The target is the tRNA threonylcarbamoyladenosine biosynthesis protein TsaE from Rhodospirillaceae, which may be shown here as a single domain; TsaE helps bacteria make a modified base in tRNA. All structures and outcomes in these notes come from computation, and nothing here has been measured in a laboratory.

Target sequence: MDVSFIDKFKIKSEAETKFFAETVASLSGVGDVICLFGDLGAGKTGFCRAFIRSLTNSKQEVPSPTYTLVQNYQIIRQSNTVEIWHYDLYRTSAEDEVIELGIEDAFSEGIVLIEWPENAIKLLPKKRLEIHFEFSTYLEERIITLRGADKWQHFNIKNNKGVSA

The binder is a 73-residue minibinder.

Starting binder sequence: QDLMELVPSALFNQLKSDPNFTLDDAADQYILFYKAYLRYVNGDELDEEELLEKAEEKAEEFKEQVEEELEEQ

Structure prediction before any mutation:
Amino acid sequence: MDVSFIDKFKIKSEAETKFFAETVASLSGVGDVICLFGDLGAGKTGFCRAFIRSLTNSKQEVPSPTYTLVQNYQIIRQSNTVEIWHYDLYRTSAEDEVIELGIEDAFSEGIVLIEWPENAIKLLPKKRLEIHFEFSTYLEERIITLRGADKWQHFNIKNNKGVSA
Amino acid sequence: QDLMELVPSALFNQLKSDPNFTLDDAADQYILFYKAYLRYVNGDELDEEELLEKAEEKAEEFKEQVEEELEEQ
């Protein structure tokens, strides 16, 4: 299934961003790719930090990979090592550069977070979650648009409420 | 957005559609989610032992509900 619209909603505080990020993390496993779209300062790195800390520990250092382009983290699930890969593709200029970062192997072998995924749009797997951050009229608010495929397509609370209507 | 209704439904759907996703996997993910929920409603004031204990109890309730629904199918 191709990536399609899931839901659109507002996040009204940093605490809500953290809860949303930790919720997505709780549902993520090997093979999941989460793509974060949005302008500078929209909340992408804060989302990634909360995501990664919820799976590792609350004191895990999560530096922005703006300069290094990629950072990875290891966790243990059911006695298996699982890797989390955090990419920031803002500074990349060509698909060959992104491929040299090992992103295609990461897609299949770990949990992948990608900031600025539009710089590698042709490489993105169809089985992905897209989170689009937009500024709102209120300073702390963000408008979130979710798009996704496969398991993420059912991540829409309005469909759960439509049964009684 | 009511994540308390969405997450159990998403985990149940994954259990039905993914042969490699086990009930133990779902329970572990539910624990992570419920800890996130507790942090959100109580702030960061609960200690890790209390968070885990409450989340494990809730995850056992989730497992029982899923087992009952799977037996009915």

In the starting model, the binder lays its first two helices on the target. Helix 1 brings Leu3, Leu6, Val7 and Leu11 against a greasy strip made of the target's Phe19, Thr23, Leu27 and Phe155. Helix 2 adds Phe33, Ala36, Tyr37 and Tyr40 around the target's Phe19. Polar contacts sit at the rim: the binder's Asp28 hydrogen-bonds to the target's Gln78, Arg39 pairs with Glu22, and Asp44 pairs with Lys18. Helix 3 makes no notable contact. Each candidate below changes the current lead, and replaces it only if predicted to be better.

The first candidate puts glutamate in place of Asp28, on helix 2. If this swap were made, binding would probably be left about where it was, so the starting design stays the lead. Asp28 hydrogen-bonds to the target's Gln78; Glu28 keeps that bond and adds a salt bridge to the target's Arg77. An exposed salt bridge often earns little, which may be why the extra contact does not show.

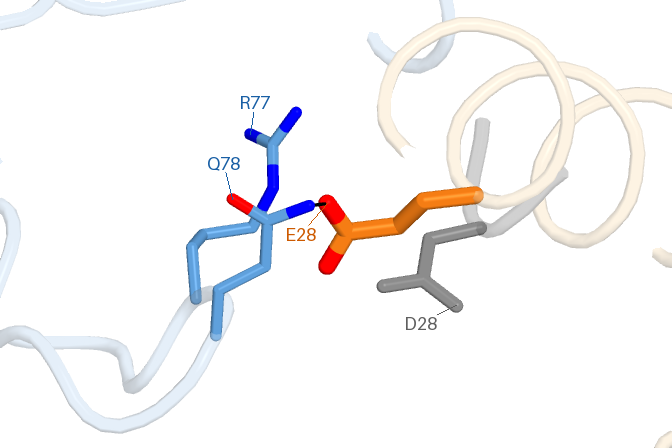
Glutamate in place of Asp28 (orange; old side chain gray), with the target's Arg77 and Gln78 in blue. The close-ups each come from a single predicted structure, whose polar contacts are dashed; the discussion ignores those that don't recur across predictions.

Next comes isoleucine in place of Leu6, on helix 1. By the model's reckoning, this variant is a stronger binder than the current lead, and it becomes the new lead. Leu6 touches the target's Phe155, Asn156 and Ile157, while Ile6 is modelled against Phe155 alone. The contact list shrinks, so it does not explain the gain; both side chains are greasy and suit Phe155.

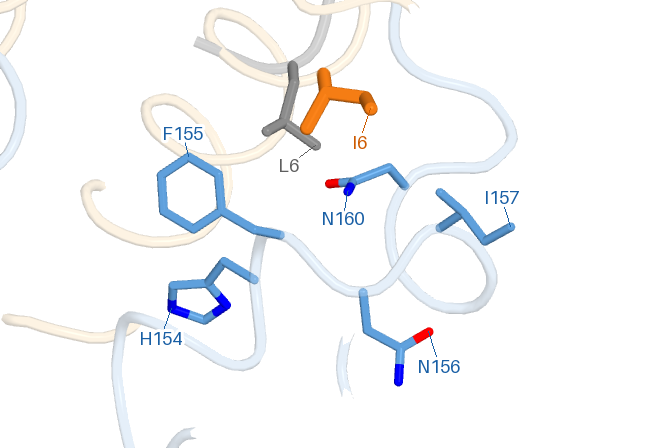
Isoleucine in place of Leu6, with the target's His154, Phe155, Asn156, Ile157 and Asn160.

Now four swaps together: leucine in place of Asn13, histidine in place of Phe33, asparagine in place of Tyr40 and isoleucine in place of Glu69. Compared with the current lead, the set produces far looser predicted binding, and the lead stands. The binder is modelled in a different pose. Phe33 and Tyr40 had packed on the target's Phe19; His33 now sits among Pro63, Ser64, Pro65, Thr68 and Gln71, and Asn40 near Gln60, Tyr73 and Gln74. Leu13 leaves His154, and position 69 has no steady contact. Losing two aromatic rings from Phe19 may loosen the original pose, but the four swaps cannot be separated.

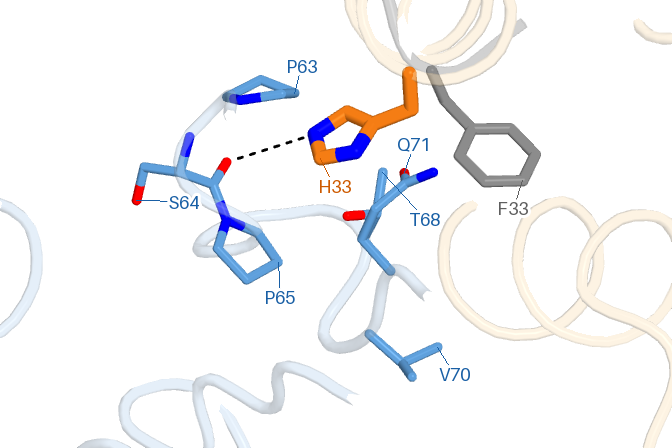
Histidine in place of Phe33, the old binder laid onto the new pose, with the target's Pro63, Ser64, Pro65, Thr68, Val70 and Gln71.

Another set of four: tyrosine in place of Pro8, arginine in place of Ala10, tryptophan in place of Asp25 and lysine in place of Gln29. The predicted change in binding is a large decrease, and the lead is unchanged. In the lead, Ala10 packs on the target's His154 and Phe155, Asp25 hydrogen-bonds to Gln78, and Gln29 lies on Ser26 and Leu27; Pro8 touches nothing steadily. The model offers no trustworthy pose for the variant, so its new contacts cannot be read. Two added positive charges near the target's Lys151 may hurt, though no single swap can be blamed.

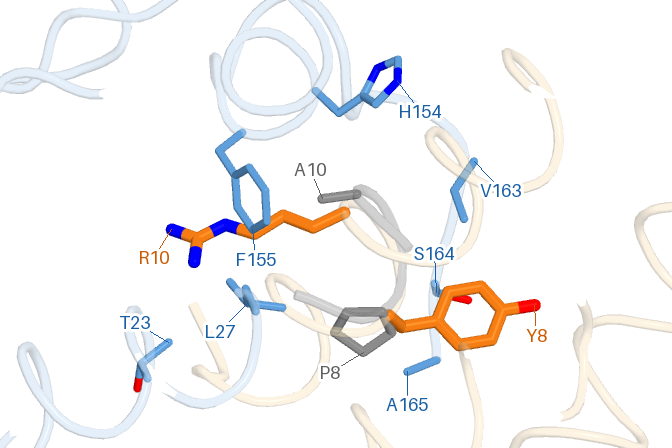
Arginine in place of Ala10 and tyrosine in place of Pro8, laid onto the earlier design's pose, with the target's Thr23, Leu27, His154, Phe155, Val163, Ser164 and Ala165.

The next candidate combines alanine in place of Val7, glutamate in place of Gln14, lysine in place of Gln29 and glutamate in place of Gly43. The likely effect is that binding gets weaker, so the lead stays. Ala7 still rests on the target's Leu27, but with a smaller side chain. Glu14 mostly loses Gln14's contact with Lys151. Lys29 gives up packing on Ser26 and Leu27 for a hydrogen bond to Leu27's backbone, and sits near the like-charged Lys151. Position 43 touches nothing before or after. Less greasy surface and that repulsion are both plausible costs, and they arrive together.

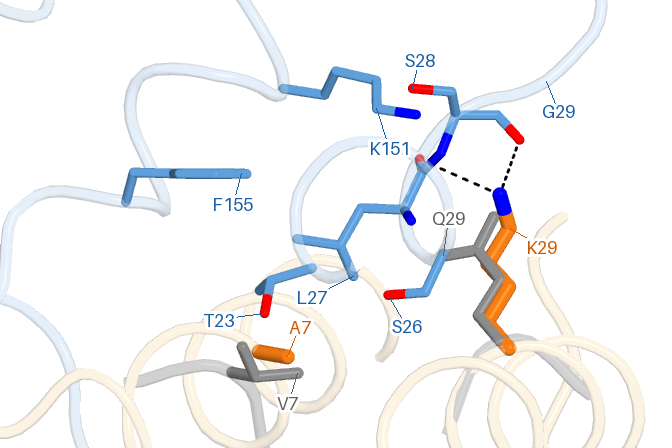
Lysine in place of Gln29 and alanine in place of Val7, with the target's Thr23, Ser26, Leu27, Ser28, Gly29, Lys151 and Phe155.

Here asparagine replaces Ile6, arginine replaces Gln14, glutamate replaces Gln29 and methionine replaces Asp44. Predicted binding, given these four swaps, drops sharply; the lead holds. Ile6 had packed on the target's Phe155, Gln14 on Lys151, and Gln29 on Ser26 and Leu27, with Asp44 only grazing Lys18. No reliable pose is predicted for the variant. Polar asparagine is a poor match for Phe155, and arginine for Lys151, but the blame cannot be divided.

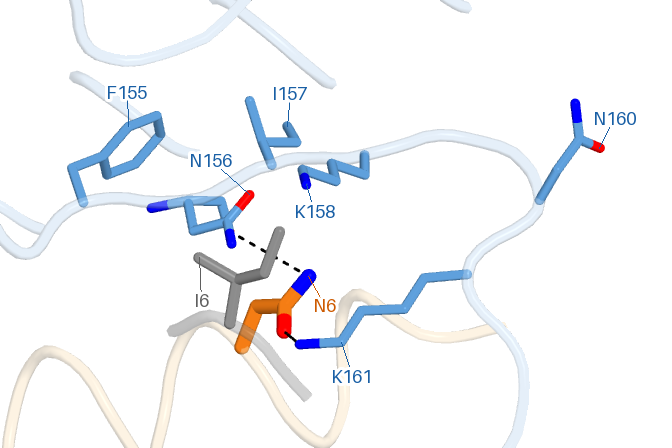
Asparagine in place of Ile6, with the target's Phe155, Asn156, Ile157, Lys158, Asn160 and Lys161.

Glutamate in place of Asp28 returns, now on the lead that carries Ile6. If it were made here, binding would probably be untouched, and the lead stays as it is. Glu28 again keeps the hydrogen bond to the target's Gln78 and gains a salt bridge to Arg77. Both acids seem to serve equally well at this rim.

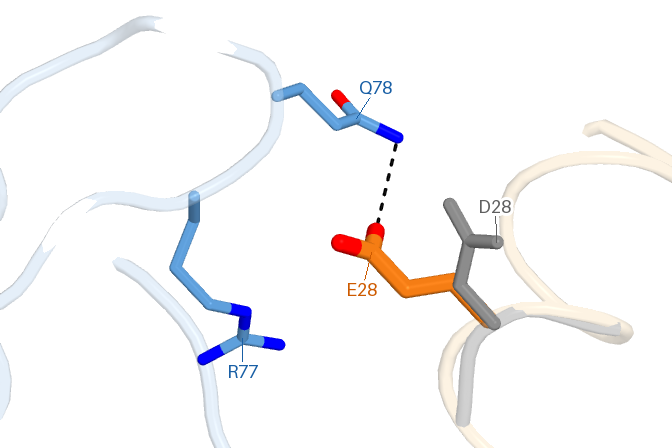
Glutamate in place of Asp28, with the target's Arg77 and Gln78.

This candidate carries methionine in place of Leu3, glutamate in place of Asp28, arginine in place of Ala36 and glutamate in place of Gln65. By the model's reckoning, it is a much weaker binder than the current lead, which remains. Leu3 packs on the target's Phe19 and Thr23, Asp28 bonds to Gln78, Ala36 nestles against Phe19 and Glu22, and Gln65 touches nothing steadily. The variant has no dependable pose. Arginine's bulk in place of small Ala36 is a natural suspect, but this set does not prove it.

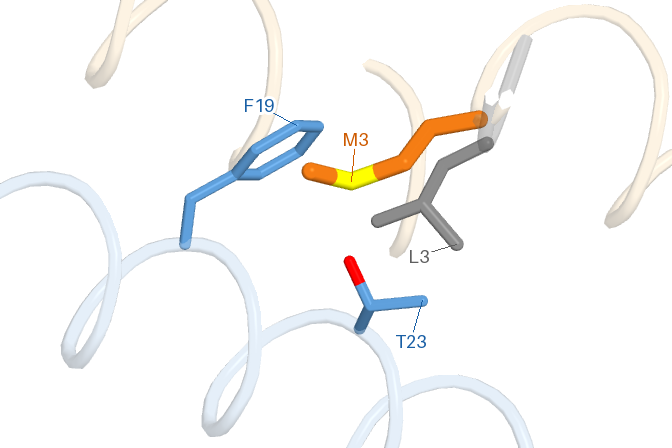
Methionine in place of Leu3, laid onto the earlier design's pose, with the target's Phe19 and Thr23.

A single swap follows: alanine in place of Leu11, on helix 1. Compared with the current lead, it produces far looser predicted binding, and it is not carried forward. Leu11 packs on the target's Leu27; Ala11 makes no steady contact. Ala10 shifts onto Leu27 but leaves His154, and Gln1 and Gln14 lose their contacts with Phe9 and Lys151. Alanine is probably too small to fill leucine's place.

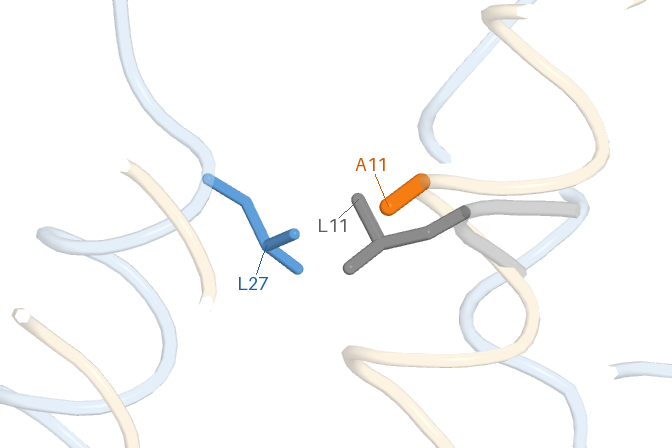
Alanine in place of Leu11, with the target's Leu27.

Methionine in place of Leu3 is now tried alone. The predicted change in binding is close to none, so the lead does not move. Leu3 packs on the target's Phe19 and Thr23, and Met3 on Phe19 and Phe155. One greasy side chain stands in for another, which fits the level result.

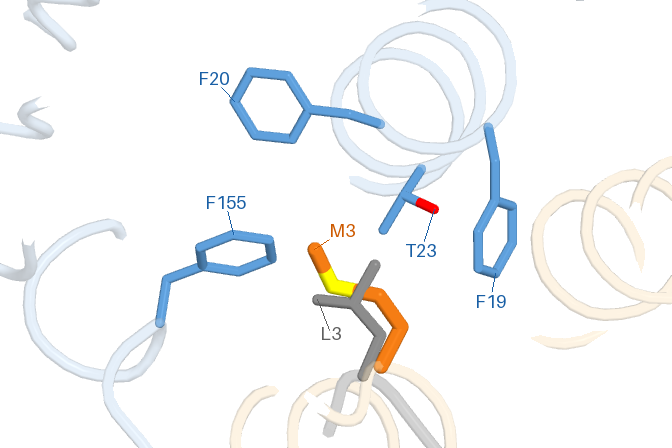
Methionine in place of Leu3, with the target's Phe19, Phe20, Thr23 and Phe155.

The same methionine in place of Leu3 now comes with valine in place of Ala10, tyrosine in place of Asn13 and serine in place of Gln29. The likely effect is that binding gets stronger, and all four swaps enter the new lead. Met3 packs on the target's Phe19, Thr23 and Phe155. Val10 adds Leu27 and Lys151 to Ala10's contacts with His154 and Phe155. Asn13 touched only His154; Tyr13 also reaches Lys151 and hydrogen-bonds to Asp150. Ser29 trades Gln29's packing for a hydrogen bond to Ser26's backbone. Broader contact from helix 1 may help, though the share of each swap is unknown.

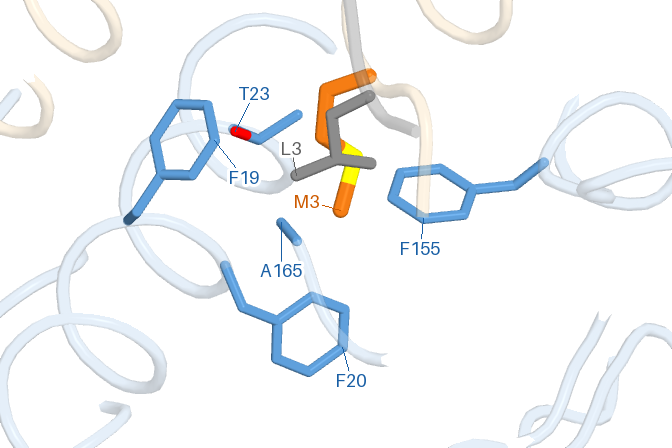
Methionine in place of Leu3, with the target's Phe19, Phe20, Thr23, Phe155 and Ala165.

On this new lead, glutamate in place of Asp28 is tested once more. Predicted binding, given the swap, stays level, and the lead is kept. Glu28 bridges to the target's Arg77 and hydrogen-bonds to Gln78's backbone. Nearby, Asp25 loses its hydrogen bond to Gln78 while Ser29 gains one to Arg77, so the polar contacts seem to trade places rather than add up.

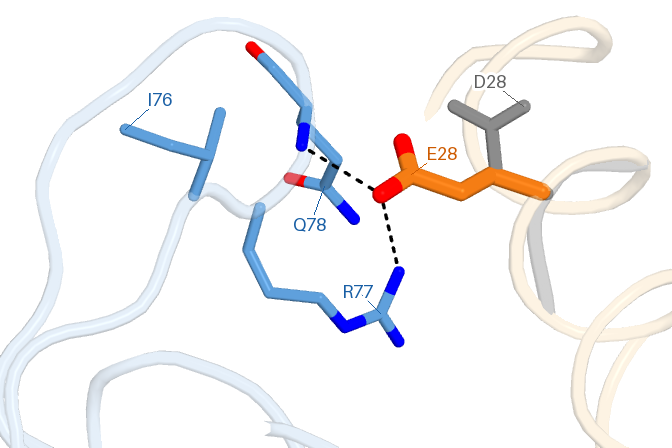
Glutamate in place of Asp28, with the target's Ile76, Arg77 and Gln78.

Four swaps again: serine in place of Asp2, leucine in place of Met3, isoleucine in place of Val10 and asparagine in place of Tyr13. If they were made, binding would probably be about the same, so the lead stays. Leu3 and Ile10 keep most of the greasy contacts, including the target's Phe155. Asn13 loses Asp150 and Lys151 but hydrogen-bonds to His154, and position 2 barely matters to the contacts either way. Like replaces like at positions 3 and 10, which may steady the result, though opposing effects could also cancel.

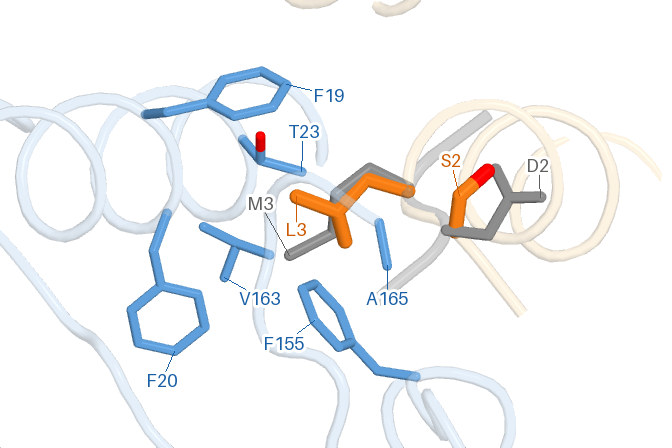
Leucine in place of Met3 and serine in place of Asp2, with the target's Phe19, Phe20, Thr23, Phe155, Val163 and Ala165.

Phenylalanine in place of Tyr40, on helix 2, is next. By the model's reckoning, this variant is about as good a binder as the current lead, and the lead is retained. Both rings pack on the target's Ala15, Glu16 and Phe19. The aromatic face appears to matter more here than tyrosine's hydroxyl.

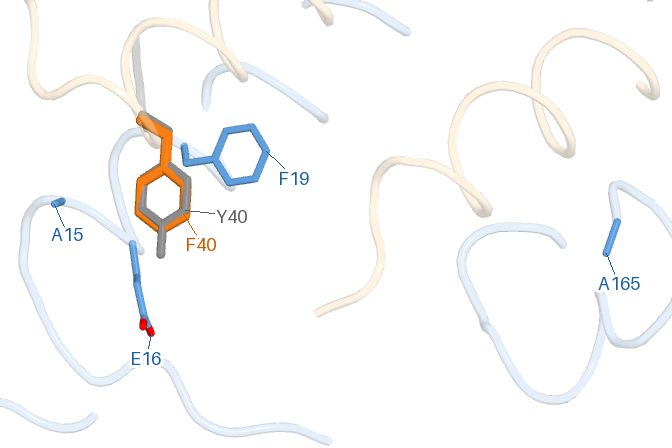
Phenylalanine in place of Tyr40, with the target's Ala15, Glu16, Phe19 and Ala165.

Now arginine replaces Leu11, phenylalanine replaces Tyr13, isoleucine replaces Leu32 and serine replaces Asp44. Compared with the current lead, the set produces looser predicted binding, and the lead stands. Arg11 still touches the target's Leu27 and hydrogen-bonds to Ser26's backbone, but lies near Lys151. Phe13 keeps its packing and loses the hydrogen bond to Asp150. Ile32 adds Leu55 to Ser26, while Ser44 gives up a faint contact with Lys18. Positive charge beside Lys151 is a likely cost, not an isolated one.

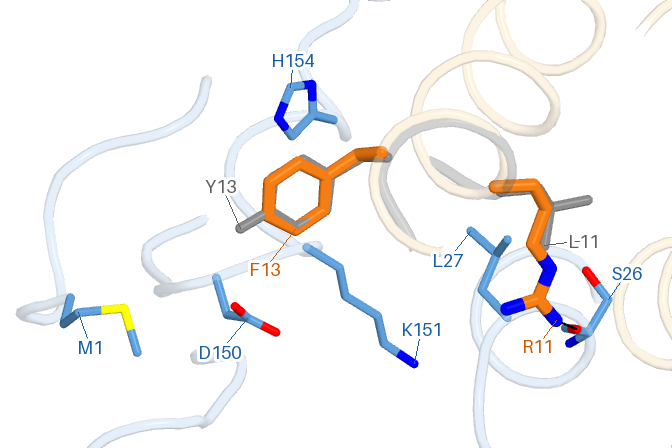
Phenylalanine in place of Tyr13 and arginine in place of Leu11, with the target's Met1, Ser26, Leu27, Asp150, Lys151 and His154.

Aspartate in place of Tyr37, on helix 2, is a bolder change of chemistry. The predicted change in binding is nonetheless about nil, and the lead does not change. Both side chains are modelled against the target's Phe19. Acid is no natural partner for an aromatic ring, so perhaps the neighbors around Phe19 already do most of the work.

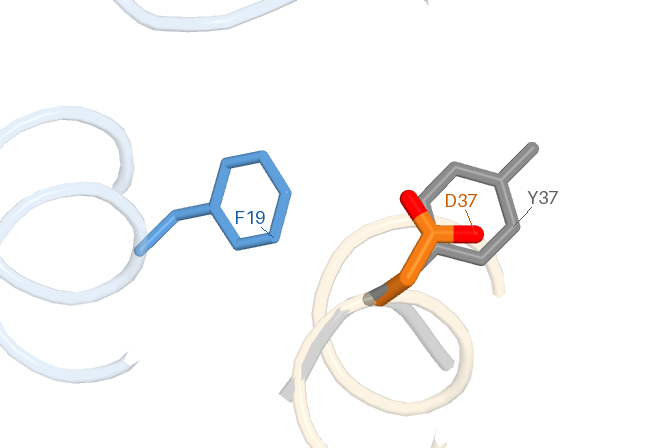
Aspartate in place of Tyr37, with the target's Phe19.

Isoleucine in place of Leu32 is then tried alone. The likely effect is that binding gets neither stronger nor weaker, leaving the lead in place. Leu32 packs on the target's Ser26, and Ile32 adds Leu55. The two side chains are alike in size and greasiness, which fits.

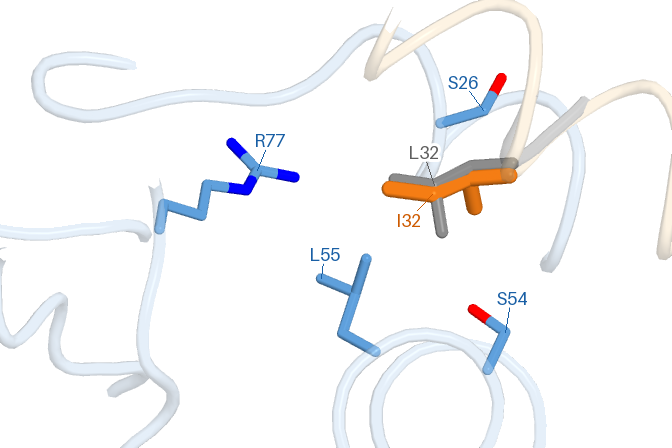
Isoleucine in place of Leu32, with the target's Ser26, Ser54, Leu55 and Arg77.

Alanine in place of Glu71 falls on helix 3. Predicted binding stays level, and the lead remains. Neither side chain steadily touches the target, so little change is expected from contacts alone.

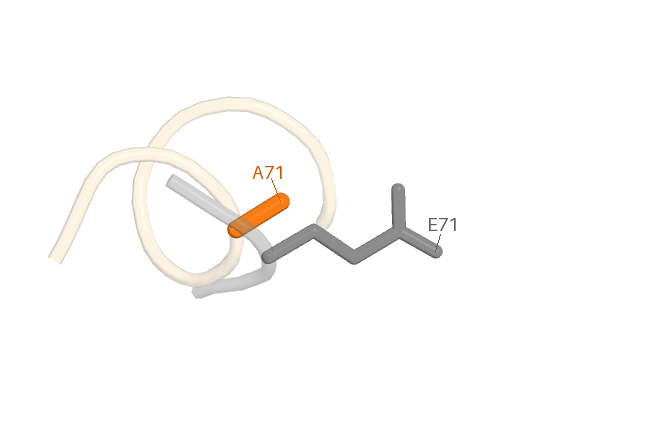
Alanine in place of Glu71, with no target residue close enough to be drawn.

Last, glycine replaces Leu11. If this swap were made, binding would probably be compromised, so the lead is kept. Leu11's packing on the target's Leu27 disappears, and Val10 loses Phe155. Glycine has no side chain to offer Leu27, and it may also loosen the helix.

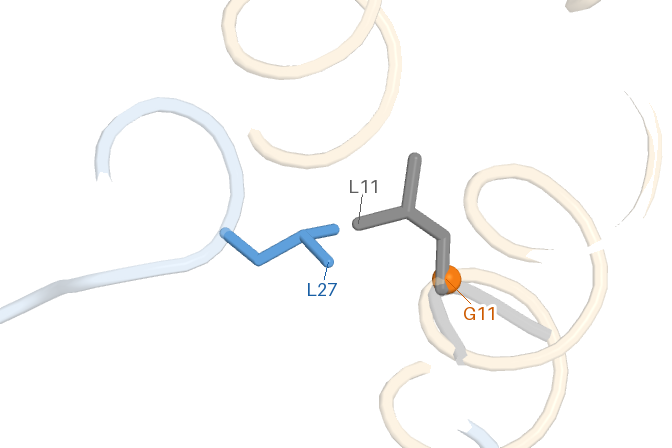
Glycine in place of Leu11, with the target's Leu27.

The overall best is therefore the lead carrying Met3, Ile6, Val10, Tyr13 and Ser29, predicted to bind better than the starting design.

Final binder sequence: QDMMEIVPSVLFYQLKSDPNFTLDDAADSYILFYKAYLRYVNGDELDEEELLEKAEEKAEEFKEQVEEELEEQ

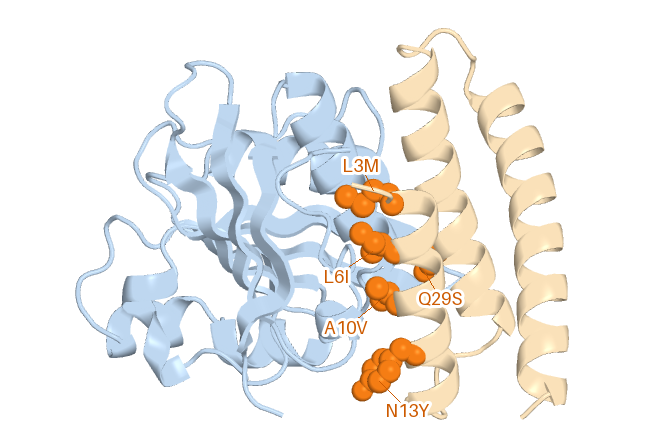
The whole final complex, target pale blue and binder pale orange, with the side chains that differ from the start as orange spheres.

What does this target want? The predictions favor a greasy helix 1 laid along the target's Phe19, Leu27 and Phe155. Position 11 carries the clearest lesson: keep leucine against Leu27, since alanine and glycine each cost binding alone, and arginine did so in company. Position 6 favors isoleucine over leucine. Position 3 accepts leucine or methionine. Valine at 10, tyrosine at 13 and serine at 29 arrived in a winning set, so their separate worth is open; isoleucine at 10 and asparagine at 13 held level within another set.

On helix 2, position 40 wants an aromatic ring, with or without the hydroxyl, and position 32 takes leucine or isoleucine. Position 28 needs an acid, and aspartate and glutamate serve alike. Position 37 is forgiving, even of aspartate. Keeping Phe33 and small Ala36 is prudent, though their replacements were tested only in losing sets. The predictions also advise against adding positive charge near the target's Lys151, or polar groups against Phe155, with the caution that those swaps never came alone.